The NusG-like N-terminal domain-containing protein of Magnetospirillum fulvum presents a chemically mixed site. Aromatic rings, prolines and aliphatic side chains lie among charged residues and loops with exposed backbone groups. A binder must cover the nonpolar surface without depriving the neighbouring polar groups of partners to replace the water it displaces.

The target sequence is: MQKWYVVRAKPRSENLAATHLARQGFRVFLPQYTTTVKHARRSTHVHRPLFPGYLFVGFDRETARWRSILGTIGVLDLIRNGDHPVSVPENVVEGLIAEGGENGLIQRAEDVLRPGSTVRITEGPFALFVGRLLSLNDKERTTVLLSVMNREIEVLLPRESIEATP

The starting design, an 81-residue helical minibinder, is: EDKILKELIKIYKEEKKKIKKDVKDEEDAEELLQMLKRFFVLALPIYFAAKKNGGDEEEANAALIFFKDAVKALREERKAR

Modelled complex:
Amino acid sequence: MQKWYVVRAKPRSENLAATHLARQGFRVFLPQYTTTVKHARRSTHVHRPLFPGYLFVGFDRETARWRSILGTIGVLDLIRNGDHPVSVPENVVEGLIAEGGENGLIQRAEDVLRPGSTVRITEGPFALFVGRLLSLNDKERTTVLLSVMNREIEVLLPRESIEATP
Amino acid sequence: EDKILKELIKIYKEEKKKIKKDVKDEEDAEELLQMLKRFFVLALPIYFAAKKNGGDEEEANAALIFFKDAVKALREERKAR
């Protein structure tokens, strides 16, 4: 049965690793997000890995030659507990795929945001989480209340990093 | 009380404190803190899924293994800067 596993790639070589893993026949998913980079007083939009240095690889541990992953260009390690690769729940990875499509690009929704609305975080450290919008501090920042394991955490997030949920 | 979740939160809090203390450049510190947060946020779904699927401690421990490895990688990244 195929599961999703975590591969550690050489920094800034995530795409290279993804390409070579895919050529070997593995399912590969490299989630990314769009962010703004300032350089010499200029702002540009770039794509960054959602998890720098990491990507997801799908295979059946019982039938696949998964040890070849360790010798793949751009790959540093397959995250393991001993000889046991560490799997990620299918719904987590499939949820990210549904969010970003086949390209893995997580996009910001341009929905109307109101205090008390349920919102999904689309980028930054709390991507994947659903929370409740507490306030629109200004056009650039919002306060979101996250519920994590029966704990509520207030976080200040850029407005472009949240979207209303259907 | 869940020991794995407590350890995840403990490691997150300890590394956050170390980054704020040891990293002098505020821009570098903020970048490292964002990376730490992303890895913590990924570790939580791994943990939750394992507990929901019958509470297999080995599967729940996968979240801890992943997060510890990510923290180690962040420490190496910090030293390279």
């Amino acid at each position: 049965m195929q599961k999703w596993y975590v591969v550690r790639a050489k920094p800034r070589s995530e795409n290279l690793a993804a390409t070579h893993l895919a050529r070997q026949g593995f399912r590969v998913f490299l989630p990314q997000y769009t962010t703004t980079v300032k350089h010499a007083r200029r702002s540009t939009h770039v794509h960054r890995p959602l998890f720098p240095g990491y990507l997801f690889v799908g295979f059946d541990r019982e039938t696949a030659r998964w040890r070849s992953i360790l010798g793949t260009i751009g790959v540093l390690d397959l995250i393991r507990n001993g000889d046991h690769p560490v799997s990620v729940p299918e719904n987590v990875v499939e949820g990210l795929i549904a969010e970003g499509g086949e390209n893995g690009l997580i996009q910001r929704a341009e929905d109307v945001l109101r205090p008390g609305s349920t919102v999904r975080i689309t980028e930054g450290p709390f991507a994947l989480f659903v929370g409740r919008l507490l306030s629109l501090n200004d056009k650039e920042r919002t306060t979101v209340l996250l519920s994590v394991m029966n704990r509520e955490i207030e976080v200040l997030l850029p407005r472009e990093s949240i979207e209303a949920t259907p | 009380e869940d020991k794995i979740l407590k350890e995840l939160i403990k490691i997150y809090k300890e590394e956050k404190k170390k980054i704020k203390k040891d990293v002098k450049d505020e821009e570098d510190a903020e970048e490292l803190l964002q990376m730490l947060k992303r890895f913590f946020v990924l570790a939580l779904p791994i943990y939750f899924a394992a507990k929901k699927n019958g509470g297999d401690e080995e599967e729940a421990n996968a979240a801890l293994i992943f997060f510890k490895d990510a923290v180690k990688a962040l420490r190496e990244e910090r030293k390279a800067r």

This design meets the target with its second and third helices. All structures and effects here are computed rather than measured, with each effect drawn from a comparison of predicted interfaces. Every variant carries one binder mutation and is compared with the parent sequence, meaning the best design up to that point. The binder's modelled placement moves somewhat with each mutation, so contacts can also change far from the mutated residue.

## Variant 1: I65L

Binder I65, on helix 3, only grazes target R80 and N81. Adding I65L to the binder should make predicted binding tighter, and the mutation is carried forward.

L65 has no consistent target contact in this model. Elsewhere, binder R38 trades its contact with target Y33 for a hydrogen bond to the backbone of target L50, and binder F48 leaves target M149. Leucine generally suits a helix better than isoleucine does, which may contribute, but its own contacts do not explain the gain.

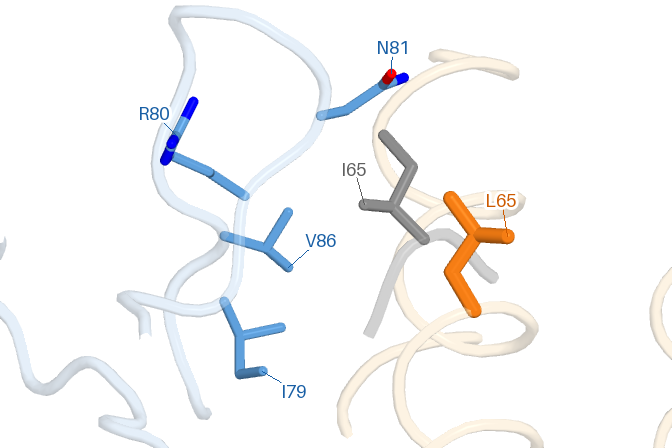
I65L near target I79, R80, N81 and V86, with the old side chain in gray, the new one in orange and target residues in blue. These views use one predicted model apiece and draw its polar contacts as dashes; the description keeps to bonds found in a majority of the models.

## Variant 2: A73N

Binder A73, further along helix 3, makes only marginal contact with target Y54. If A73N is introduced, binding is predicted to improve, so it joins the parent sequence.

N73 rests against target R8, and a small polar amide plausibly suits this charged neighbour better than a methyl group does. The gain comes despite lost hydrogen bonds to target Y33 and N81, and despite binder E77 approaching the similarly charged target E14.

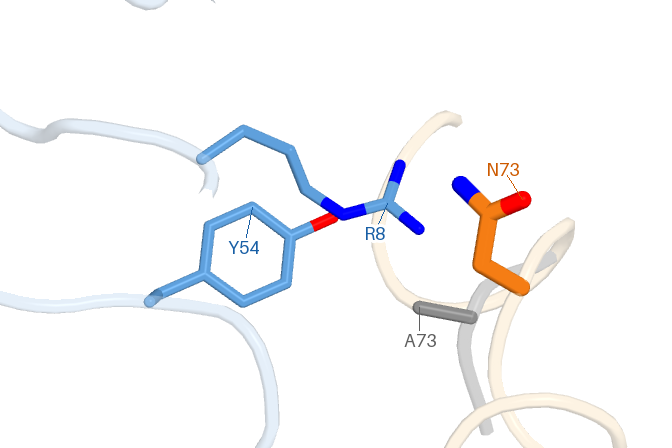
A73N beside target R8 and Y54.

## Variant 3: N73Q

N73Q adds a methylene to the binder side chain lying against target R8. Compared with the parent sequence, it produces looser predicted binding, and N73 stays.

Q73 hydrogen bonds to the backbone of target P52 but gives up R8, while binder E77 and A80 lose their contacts with target P52 and R12, respectively. The new bond apparently does not repay the disturbance at the end of helix 3.

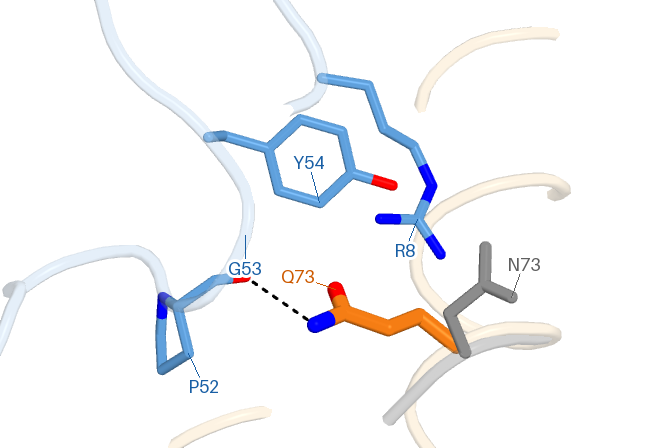
N73Q with target R8, P52, G53 and Y54.

## Variant 4: A62W

Binder A62 sets its methyl group against target V86 from helix 3. After A62W, the binder shows a large loss in predicted affinity, and alanine is retained.

W62 still touches V86, but on helix 2 binder P45 separates from target V92 and binder I46 from target V88. The indole is probably too bulky for this close approach and props the two surfaces apart.

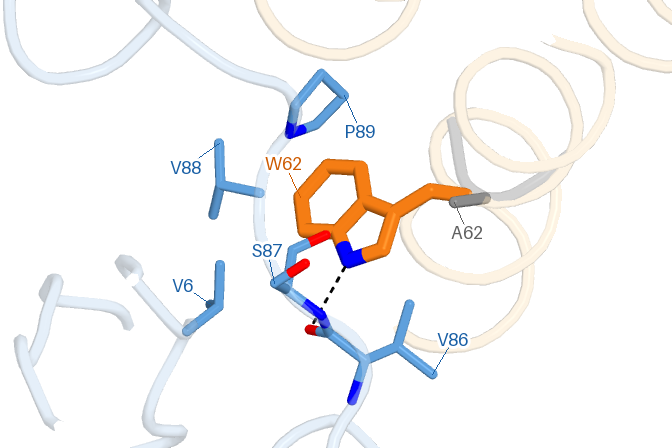
A62W near target V6 and V86 to P89, with the old binder superimposed on the new pose.

## Variant 5: F39Y

Binder F39, on helix 2, sits among target F51, P52 and Y54. Adding F39Y is expected to tighten binding, and it enters the parent sequence.

Y39 keeps these contacts and adds a hydrogen bond to the backbone of target P52. Tyrosine seems well matched to this patch, offering a ring to the nonpolar side chains and a hydroxyl to the exposed loop. The binder also adopts a different pose, however, so the new bond may be only part of the explanation.

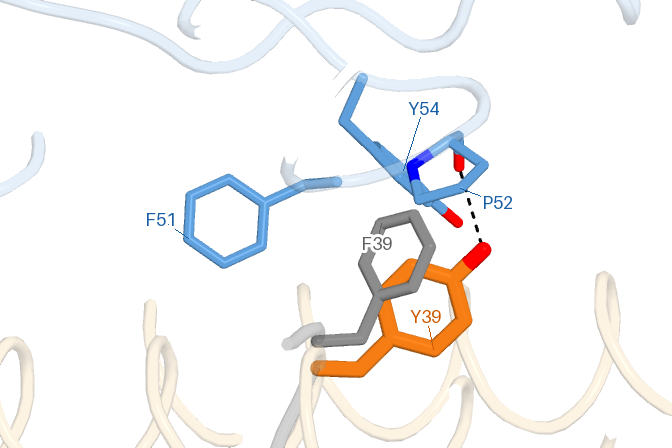
F39Y among target F51, P52 and Y54.

## Variant 6: V41S

In the current parent sequence, V41 on helix 2 has no persistent contact with the target. If V41S is introduced, modelled binding improves, and the serine is kept.

S41 only brushes target F51, A127 and L128, while binder L65 gains contact with target N81 and binder E77 with target P52, again close to target E14. A smaller, more polar residue may let the helices settle more favourably, though its own light contacts explain little.

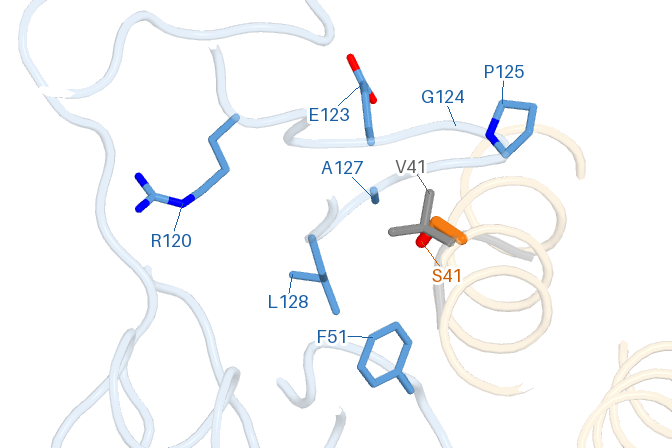
V41S with nearby target residues including F51, P125, A127 and L128.

## Variant 7: R38N

Binder R38, on helix 2, lies against target L50. Relative to the parent sequence, R38N produces much looser computed binding and is not adopted.

N38 hydrogen bonds to the L50 backbone and touches target L156, but binder E77 and A80 lose contact with target P52 and P11. Asparagine lacks both the reach and the charge of arginine, and satisfying the shorter side chain may draw the binder into a poorer position.

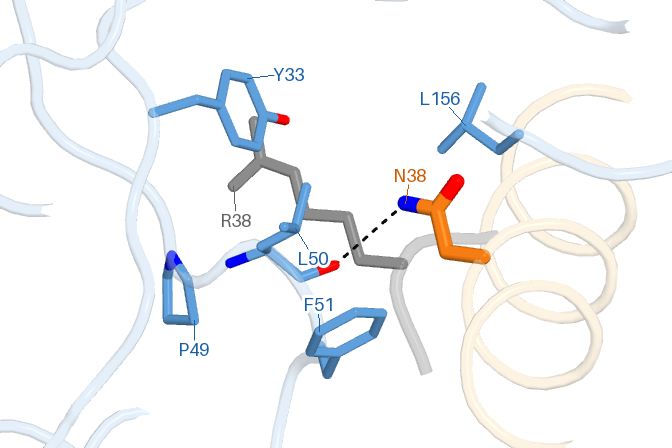
R38N with target Y33, P49, L50, F51 and L156.

## Variant 8: Q34E

Binder Q34, a turn earlier on helix 2, has no regular target partner. After Q34E, predicted affinity is about level with that of the parent sequence, which remains unchanged.

E34 likewise finds no partner, which probably explains why the added charge is tolerated. A salt bridge appears between binder E76 and target R8, while contacts with target P52 and P11 disappear. Those same contacts vanish with R38N, so their loss alone is unlikely to explain that variant's large penalty.

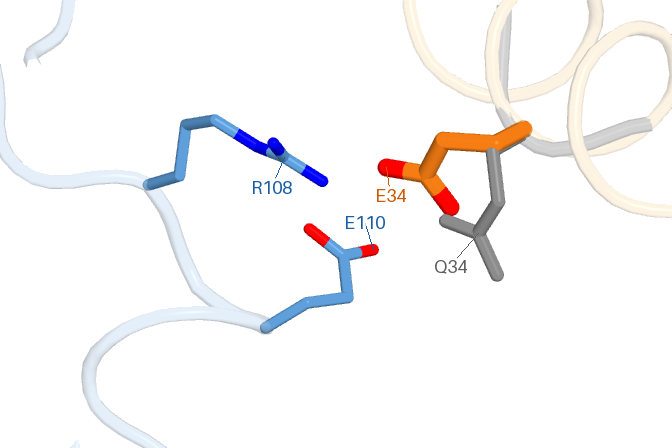
Q34E with target R108 and E110, the old binder being overlaid on the new pose.

## Variant 9: R38Y

R38Y places an aromatic ring where the binder's arginine meets target L50. Adding it should make binding much weaker, according to the prediction, so R38 remains.

Y38 contacts target L50 and F51, and new interactions elsewhere include a salt bridge from binder E31 to target R48. However, binder I46 leaves target P89, and binder E58 loses both its salt bridge to target R61 and its contact with target V86. Since neither an amide nor a ring substitutes for arginine, its flexible length or positive charge probably helps position the whole binder.

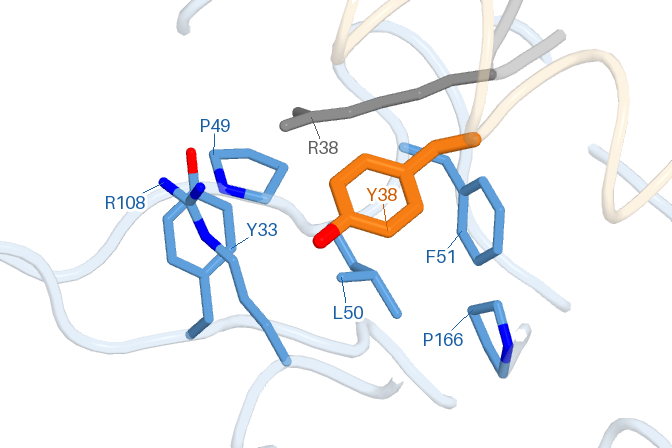
R38Y among target residues including Y33, P49, L50 and F51.

## Variant 10: R81F

R81, the binder's last residue, lies against target R12 and forms a salt bridge with target E14. If R81F is introduced, binding is predicted to weaken sharply, and the mutation is discarded.

F81 makes no lasting target contact, and the distant hydrogen bond from binder E59 to target S87 also disappears. A phenyl ring cannot replace an ion pair, so the binder's terminus probably loses its anchor.

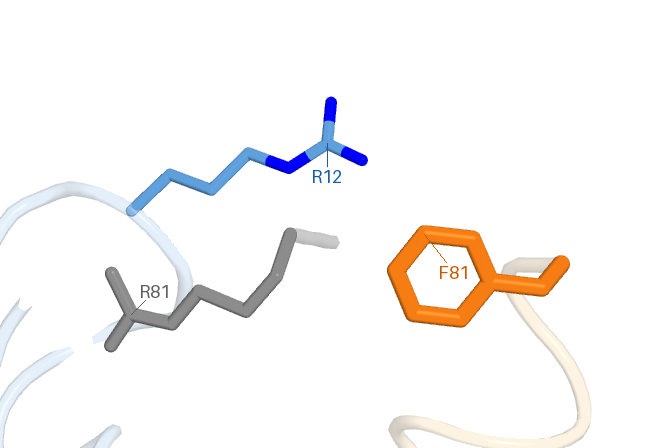
R81F near target R12, with the old binder superimposed on the new pose.

## Variant 11: R81D

R81D reverses the charge of the same binder residue, which touches target R12 and pairs with target E14. Compared with the parent sequence, it produces far looser predicted binding, and R81 is again retained.

D81 does not engage the target, and binder E77 and A80 slip from target P52 and P11. Repulsion by E14 may contribute, but the neutral phenylalanine is also very costly, so loss of the arginine's interactions is the simpler explanation for both.

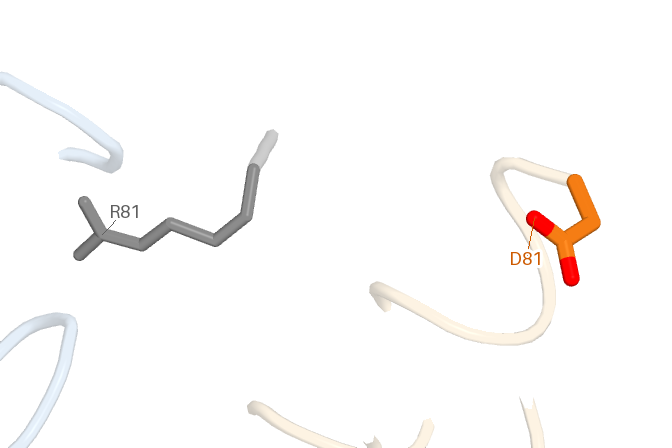
R81D with the old binder overlaid on the new pose and no target residue near enough to draw.

## Variant 12: P45I

Binder P45, within helix 2, is in only glancing contact with target V92. After P45I, the binder shows approximate parity in computed affinity with the parent sequence, and proline stays.

I45 meets V92 more fully and binder N53 gains a hydrogen bond to target N91, but binder I46 loses target P89 and binder E77 loses target P52. The gains and losses plausibly cancel.

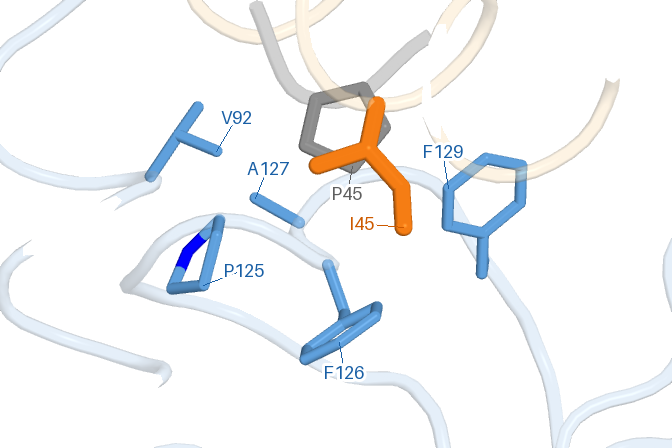
P45I with target V92, P125, F126, A127 and F129.

## Variant 13: Y39I

Binder Y39 contacts target F51, P52 and Y54 and hydrogen bonds to the P52 backbone. Adding Y39I is expected to weaken binding, so tyrosine is kept.

I39 holds none of these interactions. Hydrophobicity alone appears insufficient here, since phenylalanine and tyrosine both reach the patch with a broad ring, whereas the shorter, branched isoleucine does not.

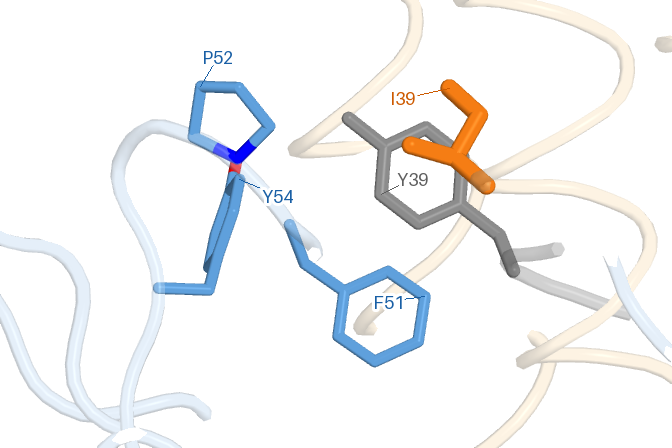
Y39I beside target F51, P52 and Y54.

## Variant 14: E59R

Binder E59, early in helix 3, hydrogen bonds to target S87 and lies along target V88 and P89. If E59R is introduced, modelled binding weakens greatly, and the parent sequence stands.

R59 loses these contacts and sits near the positively charged target K3, while binder E58 and L65 both withdraw from target V86. Charge repulsion probably compounds the loss of glutamate's hold on this loop.

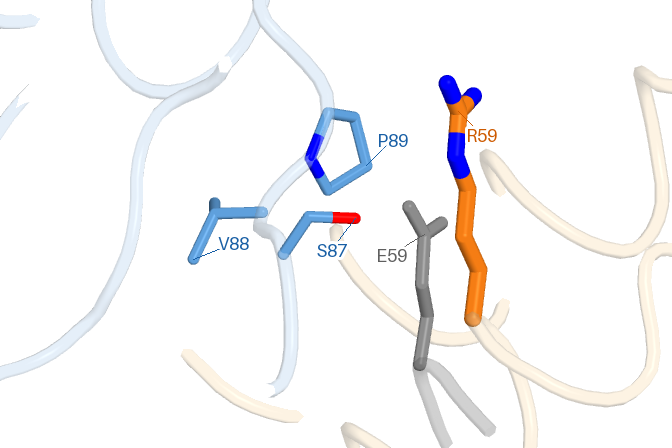
E59R with target S87, V88 and P89.

## Variant 15: E59M

E59M puts an uncharged side chain in place of the binder glutamate that engages target S87, V88 and P89. Against the parent sequence, it produces much looser predicted binding and is set aside.

M59 touches target V86 instead, while binder L65 loses V86 and binder E77 loses target P52. Because methionine brings no positive charge, repulsion cannot account for both results at this position. The glutamate itself, with its hydrogen bond to S87, seems to matter.

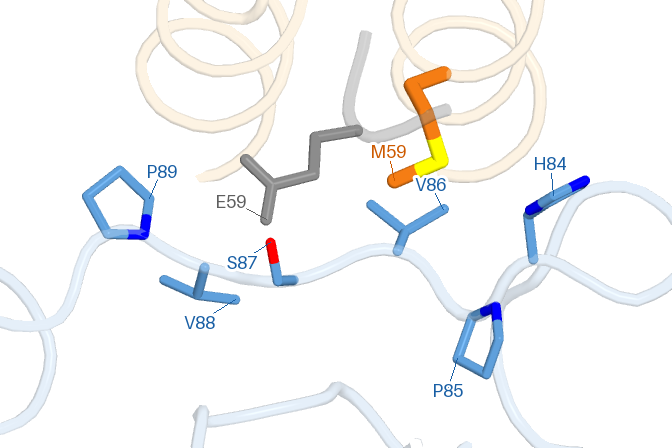
E59M alongside the target loop from H84 to P89.

## Variant 16: E77L

Binder E77, late in helix 3, forms a salt bridge with target R8 and touches target P52, but lies near the negatively charged target E14. After E77L, predicted affinity roughly matches that of the parent sequence, which keeps E77.

L77 rests on target P11, while binder A80 loses target P11 and R12 and binder L65 loses target N81. Relief of repulsion and a new nonpolar contact may offset the missing salt bridge and these other losses.

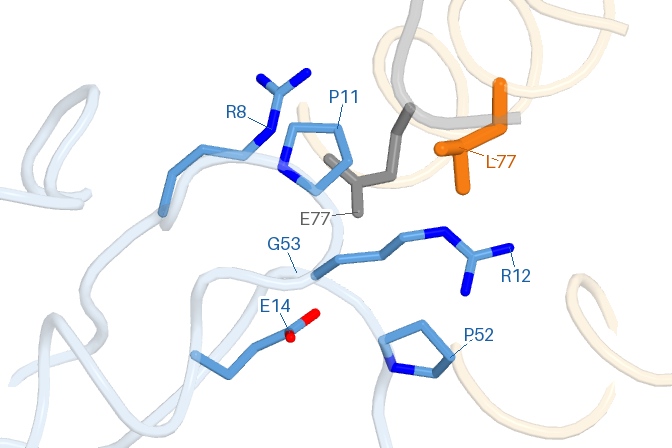
E77L with target R8, P11, R12, E14, P52 and G53.

## Variant 17: K52R

Binder K52, near the end of helix 2, leans on target M149. Adding K52R should make little difference to predicted binding, and lysine is retained.

R52 leaves M149 and only skims target P125, A127 and F129. This suggests that the lysine's contact contributes little, and that either long, basic side chain fits here.

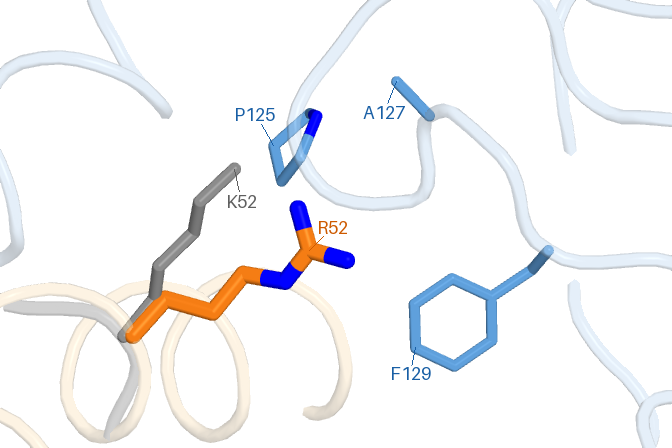
K52R near target P125, A127 and F129, with the old binder superimposed on the new pose.

## The resulting design and the preferences of the site

The best design combines I65L, A73N, F39Y and V41S, and is predicted to bind far better than the starting design, with a confidently modelled interface.

Its sequence is: EDKILKELIKIYKEEKKKIKKDVKDEEDAEELLQMLKRYFSLALPIYFAAKKNGGDEEEANAALLFFKDAVKNLREERKAR

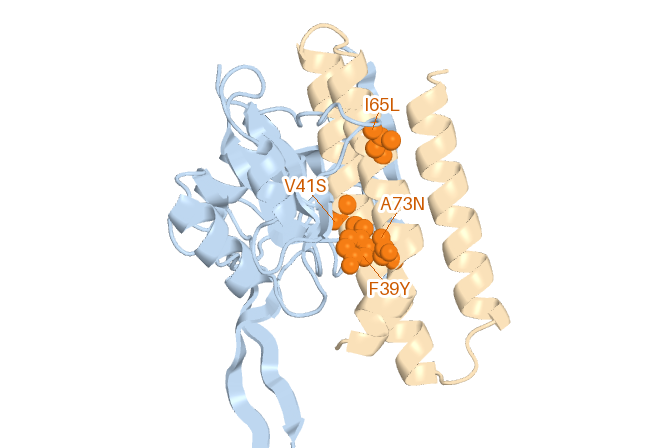
The whole final complex, with the target in pale blue, the binder in pale orange and side chains that differ from the start as orange spheres.

The predictions favor a nonpolar centre with well-placed polar groups. Binder position 39 calls for an aromatic ring against target F51, P52 and Y54, preferably tyrosine, which also bonds to the backbone. Position 62 favors a small residue against target V86. Binder L42, I46, F48, A49, F66 and A70 supply further nonpolar contact, binder D69 bonds to target Y54, and binder E58 pairs with target R61, although no mutation tests these positions.

Around this centre, the favored binder residues are arginine at 38 against target L50, glutamate at 59 bonded to target S87, and arginine at 81 paired with target E14. Every replacement tried at these three positions carries a large predicted cost. Asparagine is preferred to alanine or glutamine at 73, and serine at 41 and leucine at 65 help, perhaps indirectly. Binder positions 34, 45, 52 and 77 each tolerate the one alternative examined. The predictions argue against great bulk at 62, loss of the ring at 39, and exchanging the charged residues at 38, 59 and 81, even when the replacement makes a new local contact.